# Editing a nanobody against a Desulfonatronospira HPt domain

Target, an HPt domain-containing protein from Desulfonatronospira: MDKSQAYLENLDKIFSGDKALILKACQSFIKHSKTYMEIIHEAHRHKNGPELKRIAHSFKASFVMFGDADAQNAACDLEKIGADDKWDNCATKIKNFNDQLQNSIYHIQKILDSKFESI

Starting binder, a 118-residue nanobody (VHH): QVQLQESGGGLVQPGGSLRLSCAASGSNVDLAMMGWYRQVPGKERELVATILITGVKFFADSARGRFTISRGNAKNTVYLQMNNLKPEDTAVYYCWSIDSDKPGEQTWGQGTQVTVSS

Predicted complex (target, then binder):
Amino acid sequence: MDKSQAYLENLDKIFSGDKALILKACQSFIKHSKTYMEIIHEAHRHKNGPELKRIAHSFKASFVMFGDADAQNAACDLEKIGADDKWDNCATKIKNFNDQLQNSIYHIQKILDSKFESI
Amino acid sequence: QVQLQESGGGLVQPGGSLRLSCAASGSNVDLAMMGWYRQVPGKERELVATILITGVKFFADSARGRFTISRGNAKNTVYLQMNNLKPEDTAVYYCWSIDSDKPGEQTWGQGTQVTVSS
């Protein structure tokens, strides 16, 4: 199953098939992801554990809407770094998370571009 | 096991207001999303509003501009403020949630009746 189609199926369950709300959820995720990534980088630079934990948890929760276990796991890794205050692998985990995020955005953008007409 | 308990329903005149509350309880409560659905007898349950733990909110067209949604400080309580109520808002309102770690599994409350009539 295509990842965009899998995302759409999970969104459909949550939003009761309301296409306008599904589109808004997709748009909202993309819009906020850029700001949230800036916060992650600032938290890394300043070794701000509580802030990294908070924003990583927010990303993990947002991926619930899409049912993306790989992206959720990547966010969980960052959350754990913030909780444990152990920064040794943080740059690597941030890169992995960003790779997962960009892949997710690509598939979410396919949903937006198609407006559900052919995925 | 998350359990959801609604309160705040009742009878109100058209144009009136009600505030619904929902409290989540259970071990290790961590809810990515909470919200409200409603059901008129003979119809399917429909989304009214949801709020992510991040504070991001979504409203059905019928609720936009009249209803607001918020989560409590501990993030295990959700509120629906309903203003300018209309007879067509009459329904059973259900609290709803999704666990942060179980995206396919939804939890529902028992429902609270909202009746808007003269």
């Amino acid at each position: 199953m295509d990842k965009s189609q899998a995302y759409l199926e999970n969104l459909d369950k949550i939003f009761s098939g309301d296409k306008a709300l599904i589109l808004k959820a997709c748009q909202s995720f993309i819009k906020h992801s850029k700001t949230y990534m800036e916060i992650i980088h600032e938290a890394h630079r300043h070794k701000n554990g509580p802030e990294l934990k908070r924003i990583a948890h927010s990303f993990k929760a947002s991926f619930v809407m899409f049912g993306d276990a790989d992206a959720q796991n990547a966010a969980c890794d960052l959350e754990k770094i913030g909780a444990d205050d152990k920064w040794d692998n943080c740059a690597t985990k941030i890169k992995n998370f960003n790779d997962q995020l960009q892949n997710s955005i690509y598939h979410i953008q396919k949903i937006l571009d198609s407006k559900f007409e052919s995925i | 096991q998350v359990q959801l308990q609604e309160s705040g329903g009742g009878l109100v005149q058209p144009g009136g207001s009600l505030r619904l509350s929902c409290a989540a309880s259970g071990s290790n409560v961590d809810l990515a999303m909470m919200g409200w659905y409603r059901q008129v007898p003979g119809k399917e349950r429909e989304l009214v509003a949801t709020i992510l733990i991040t504070g991001v909110k979504f409203f059905a067209d019928s609720a936009r501009g009249r209803f607001t949604i918020s989560r409590g400080n501990a993030k295990n309580t959700v509120y629906l403020q309903m203003n300018n109520l209309k007879p067509e808002d009459t329904a059973v309102y259900y609290c709803w949630s999704i666990d942060s770690d179980k995206p396919g599994e939804q939890t529902w409350g028992q429902g609270t009746q909202v009746t808007v009539s003269s």

The site was largely helical. Target Ile14, Phe15, Ala61, Val64 and Met65 offered nonpolar surface to the binder's three CDR loops and framework, while target His57 and Lys60 provided polar partners. Residues are numbered sequentially along each chain, without an antibody scheme.

Every structure and binding outcome here was computed, and nothing was measured. Each step edited the baseline, the best design up to that point, and was compared with it.

## 1. T50M, F59Q, D99Y and Q106L

These edits were predicted to weaken binding, and none was kept. In CDR2, Met50 packed against target Ile14 and Phe15, where threonine had only grazed Phe15. Binder positions 59 and 99 remained peripheral, and Leu106 lost a faint contact with target Lys13. Binder Met33 and Trp96 no longer packed on target Ile14, perhaps displaced by the longer methionine, and the salt bridge to target Lys60 passed from binder Asp101 to Asp30. No single edit could be blamed.

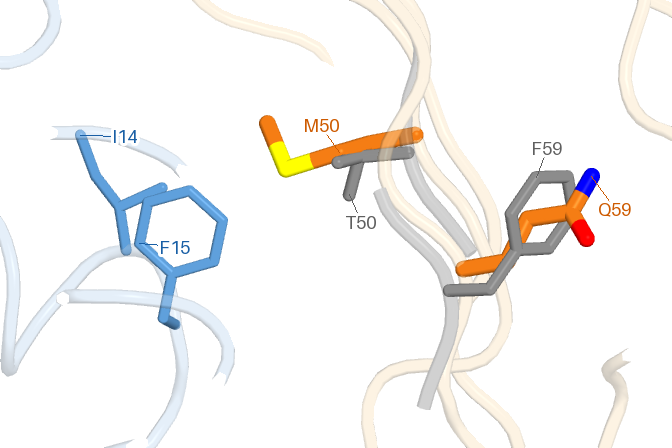
T50M and F59Q with target Ile14 and Phe15, showing old side chains in gray, new ones in orange and target residues in blue. Only one of the repeated predictions is pictured each time, with dashes for its possible hydrogen bonds; the text follows the consensus of the predictions, so the two can differ.

## 2. V29I

Predicted binding weakened with V29I, so valine stayed. Neither side chain at this CDR1 position touched the target consistently, leaving the result unexplained by contacts.

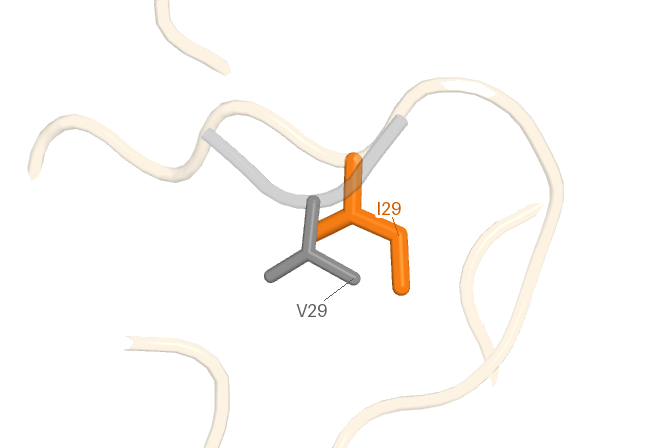
V29I, with no target residue close enough to be drawn.

## 3. D30E

D30E was predicted to weaken binding sharply and was discarded. Asp30 in CDR1 had hydrogen-bonded to target His57, whereas the variant could not be placed reliably on the target. Glutamate keeps the charge but is one methylene longer, suggesting that the reach of the side chain mattered.

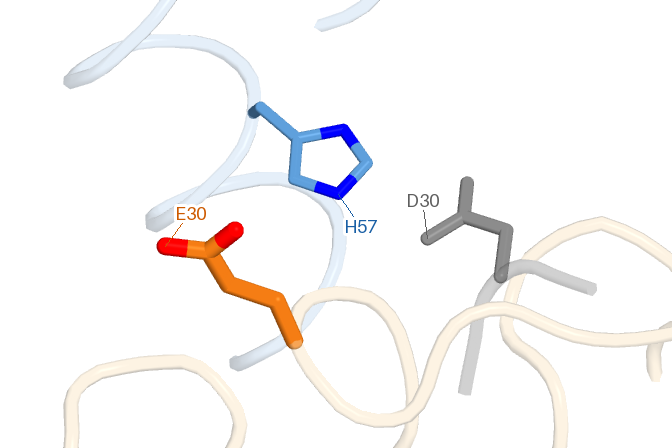
D30E near target His57, with the variant laid onto the baseline's pose.

## 4. T54G, F58W, F59W and S100L

This combination greatly weakened predicted binding and was dropped. No dependable pose emerged. In CDR2, Thr54 had rested on target Ser58, and Phe58 had covered target Phe15, Lys24, Ala25 and Met65. Binder Phe59 and Ser100 had made only glancing contacts. Tryptophan may have been too bulky at position 58, but the edits were not tested separately.

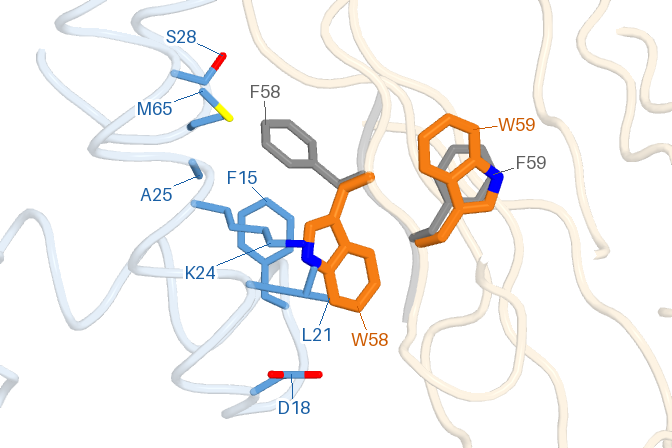
F58W and F59W laid onto the baseline's pose near target Phe15, Leu21, Lys24, Ala25 and Met65.

## 5. D101E

D101E was predicted to weaken binding, and aspartate was retained. Both acids formed a salt bridge from CDR3 to target Lys60, but binder Ile98 lost its packing on target Val64. Accommodating the longer acid may have shifted the loop at the expense of a hydrophobic contact.

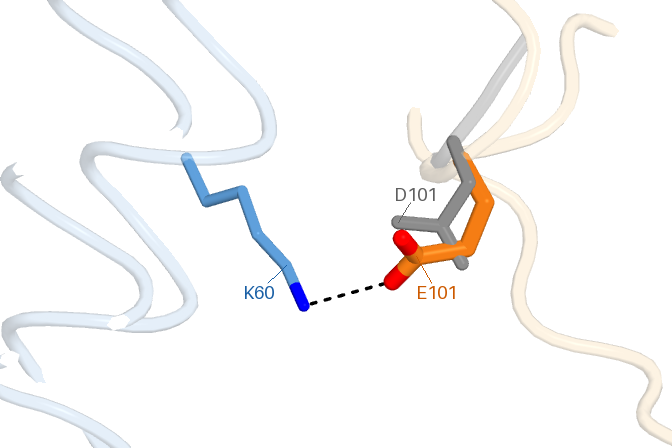
D101E beside target Lys60.

## 6. D30G, L52V, T54R and P103T

A large drop in predicted binding followed these edits, which were rejected. They replaced four binder residues at the interface: Asp30 had bonded to target His57, while Leu52, Thr54 and Pro103 had packed on target Met65, Ser58 and Val64, respectively. The variant's placement was too uncertain to show which change mattered most.

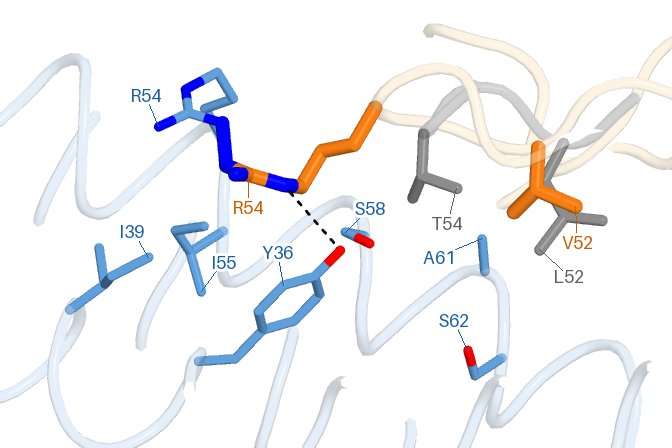
T54R and L52V near target Tyr36, Arg54, Ser58, Ala61 and Ser62.

## 7. L52M, T54S, F58I and F59Y

Together these CDR2 edits were predicted to weaken binding, leaving the baseline unchanged. Binder Ile58 kept target Phe15 and Ala25 but lacked phenylalanine's reach to Lys24 and Met65. Binder Met52 packed on target Ala61 instead of Met65, Ser54 only brushed target Tyr36 and Ser58, and Tyr59 remained marginal. In CDR1, Ala32 lost target Val64 and Met33 lost target Ile14. Thinner coverage of the nonpolar surface was a plausible cause.

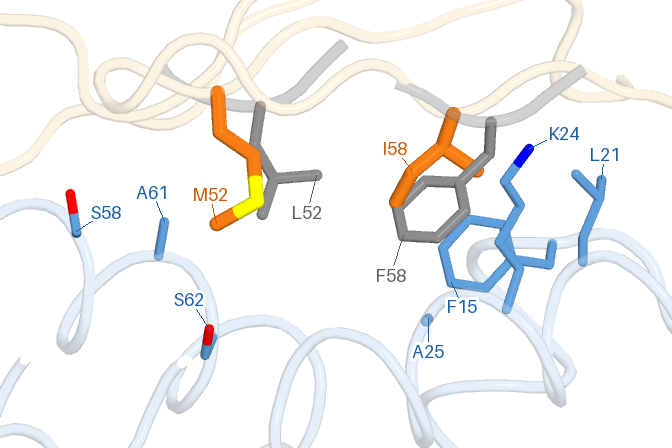
F58I and L52M near target Phe15, Lys24, Ala25 and Ala61.

## 8. A32F

Predicted binding fell steeply with A32F, which was not kept. The methyl group of Ala32 in CDR1 had fitted against target Ala61 and Val64, and the variant yielded no credible complex. There was probably too little room against this helix for an aromatic ring at that position.

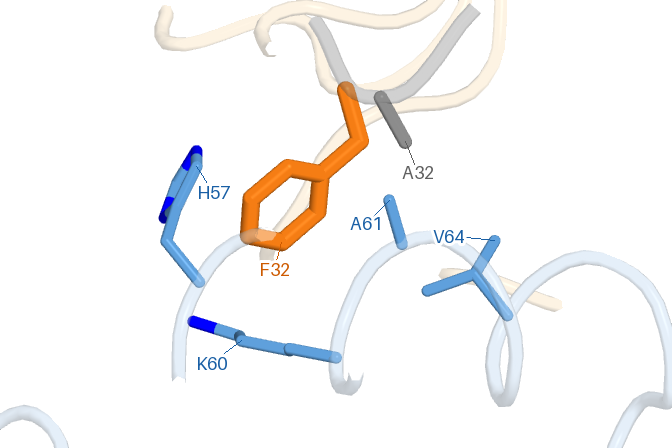
A32F near target His57, Lys60, Ala61 and Val64.

## 9. Q106M

Q106M was predicted to strengthen binding and entered the baseline. Like glutamine, methionine at this CDR3 position only grazed target Lys13. The gains lay in the framework, where Tyr37 added hydrogen bonds to the backbone of target Lys13 and Ser16 and packed against Ser16. A flexible, nonpolar side chain may have let this edge settle more closely, so the benefit appeared indirect.

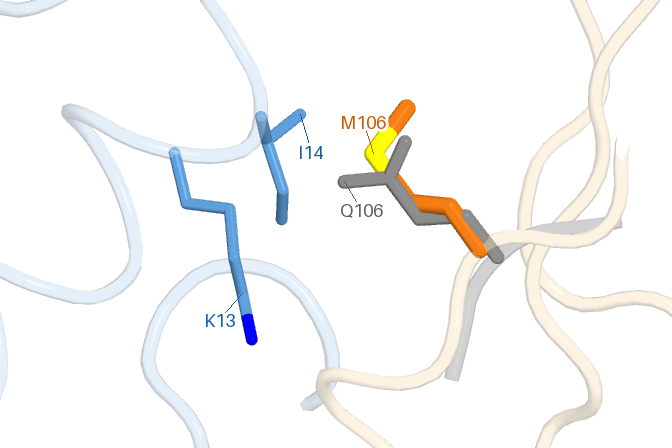
Q106M beside target Lys13 and Ile14.

## 10. V56N

V56N was predicted to weaken binding severely, and valine remained. Val56 in CDR2 had made only light contact with target Ser28 and His32, which did little to explain why the variant lacked a reliable pose. The branched, nonpolar side chain may have supported the loop's shape.

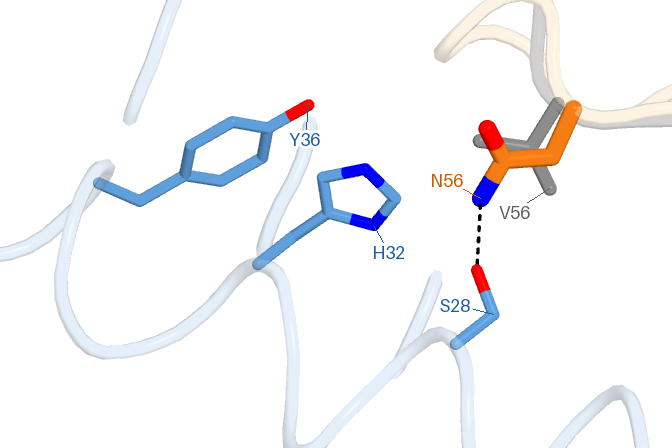
V56N near target Ser28, His32 and Tyr36.

## 11. T54S

Predicted binding strengthened with T54S, which was carried forward. Threonine in CDR2 had packed on target Ser58, whereas serine lightly touched target Tyr36 and Ser58. Binder Tyr37 also lost its hydrogen bond to target Ser16, so the contacts did not account for the gain. Removing a methyl group may have eased crowding. The same edit had appeared in step 7, where its companions probably masked the benefit.

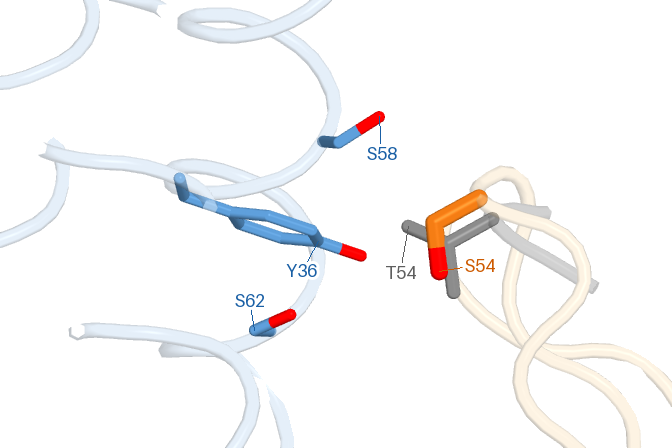
T54S near target Tyr36, Ser58 and Ser62.

## 12. L31A

L31A left predicted binding essentially unchanged and was not adopted. Neither residue at this CDR1 position made a lasting target contact. Elsewhere, binder Tyr37 regained its bond to the target Ser16 backbone and Thr50 packed on target Phe15, while binder Leu52 lost target Ser62.

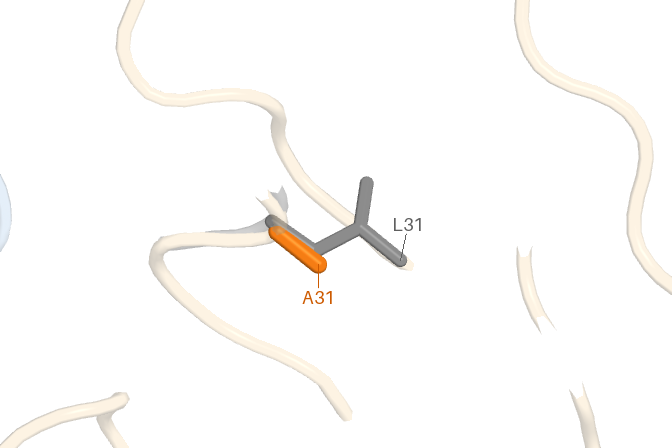
L31A, with no target residue near enough to be shown.

## 13. I53L

I53L made little difference to predicted binding, so isoleucine stayed. Both isomers packed from CDR2 against target His57, and leucine also reached target Ala61. The position appeared tolerant of a change in branching.

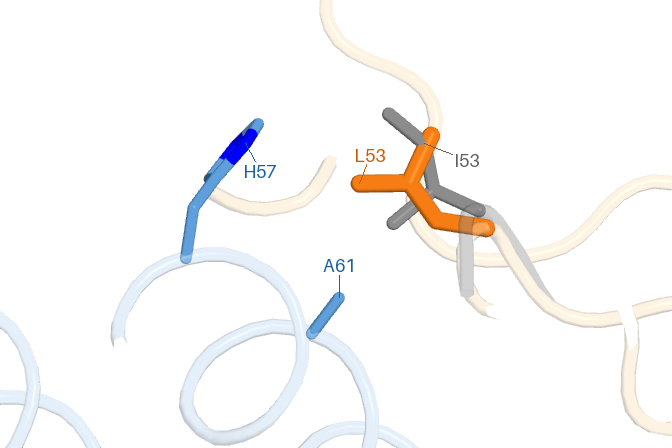
I53L beside target His57 and Ala61.

## 14. I53S, S54D, S100Q and D101T

Predicted binding was about level after these edits, and the baseline stood. In CDR2, Ser53 gave up packing on target His57, while Asp54 hydrogen-bonded to target Tyr36 and packed on Ser58. In CDR3, Gln100 kept serine's backbone hydrogen bond to target Gln72, added another to it and packed on target Lys60, but Thr101 could not maintain the salt bridge. Binder Leu52, Val56 and Phe58 lost packing on target Ser62, His32 and Met65, respectively. Gains and losses may have cancelled.

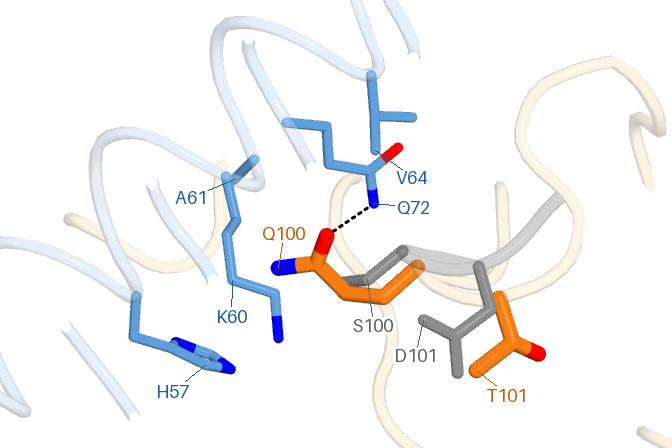
S100Q and D101T near target His57, Lys60, Val64 and Gln72.

## 15. N28G, M33L, I53S and S100F

These edits were predicted to strengthen binding, and all were kept. Phe100 in CDR3 preserved the backbone bond to target Gln72 and packed across target His57, Lys60, Ala61 and Val64, a surface suited to a broad ring. Binder Ser53 replaced packing on target His57 with a hydrogen bond. In CDR1, Leu33 retained methionine's contacts with target Ile14, Val64 and Met65, and position 28 stayed off the interface.

Binder Tyr37, Thr50 and Leu52 gained contacts with target Ser16, Phe15 and Ala61, respectively, while the three packing losses at binder positions 52, 56 and 58 seen in step 14 recurred. Phe100 was a plausible contributor, but no variant isolated it.

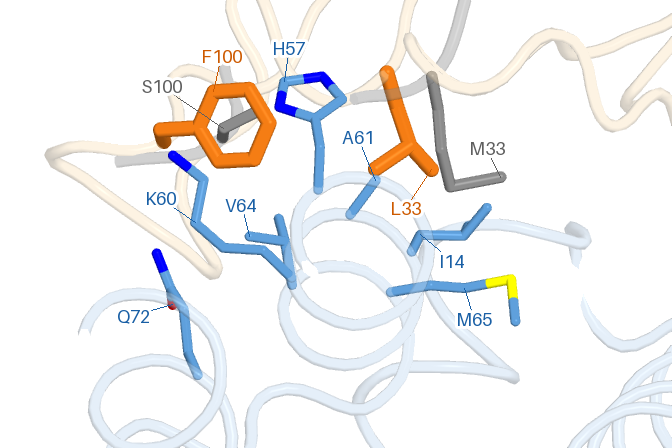
S100F and M33L near target Ile14, His57, Lys60, Ala61, Val64, Met65 and Gln72.

## 16. S53N

S53N had no clear effect on predicted binding, and serine was retained. Asparagine lost the hydrogen bond from CDR2 to target His57 and only skimmed His57 and Ala61, suggesting that this bond contributed little by itself.

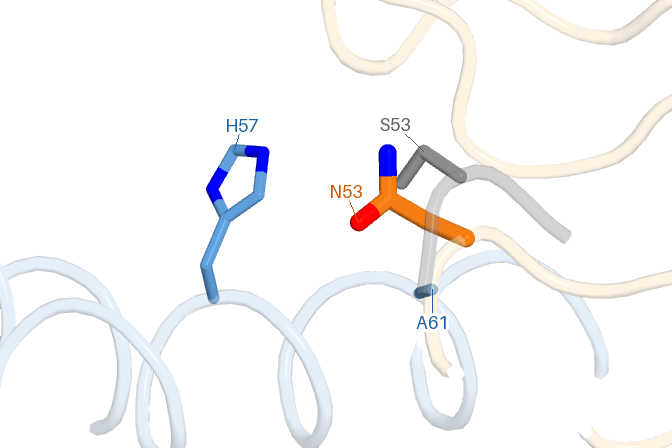
S53N beside target His57 and Ala61.

## Final design and target preferences

The best design came from step 15 and carried N28G, M33L, I53S, T54S, S100F and Q106M. It was predicted to bind far more strongly than the starting nanobody, with a confidently modelled interface.

Final sequence: QVQLQESGGGLVQPGGSLRLSCAASGSGVDLALMGWYRQVPGKERELVATILSSGVKFFADSARGRFTISRGNAKNTVYLQMNNLKPEDTAVYYCWSIDFDKPGEMTWGQGTQVTVSS

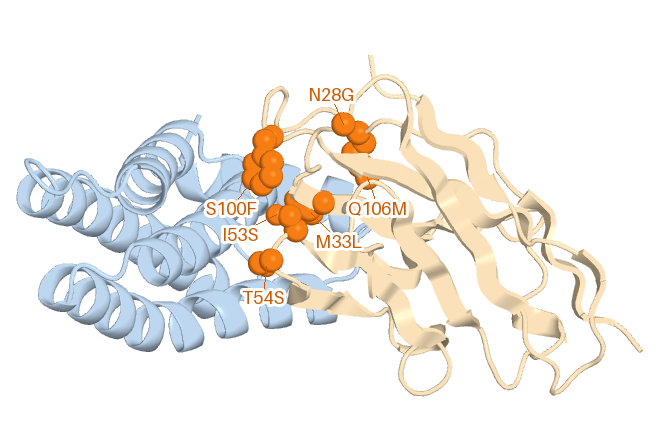
The final complex, with the target in pale blue, the binder in pale orange and side chains that differ from the start as orange spheres.

The predictions favored broad nonpolar coverage of the site. Binder Leu33, Trp96 and Ile98 covered target Ile14, binder Leu47, Thr50 and Phe58 met target Phe15, and binder Leu33 and Leu52 covered target Met65. The best design also placed an aromatic ring at binder position 100 across target His57, Lys60, Ala61 and Val64. Hydrogen bonds complemented this packing, from binder Asp30 to target His57 and from binder Tyr37 to the backbone of target Lys13, Ile14 and Ser16.

In the binder, the predictions preferred a short acid at position 30, small side chains at 32 and 54, valine at 29 and 56, and methionine at 106, which ultimately packed on target Lys13. Position 53 accepted both polar and nonpolar residues, and the final interface did without a salt bridge to target Lys60. The predictions argued against lengthening the acids at binder positions 30 and 101, adding bulk at 32 or introducing asparagine at 56. Replacing binder Phe58 also fared poorly, although only in combination with other edits.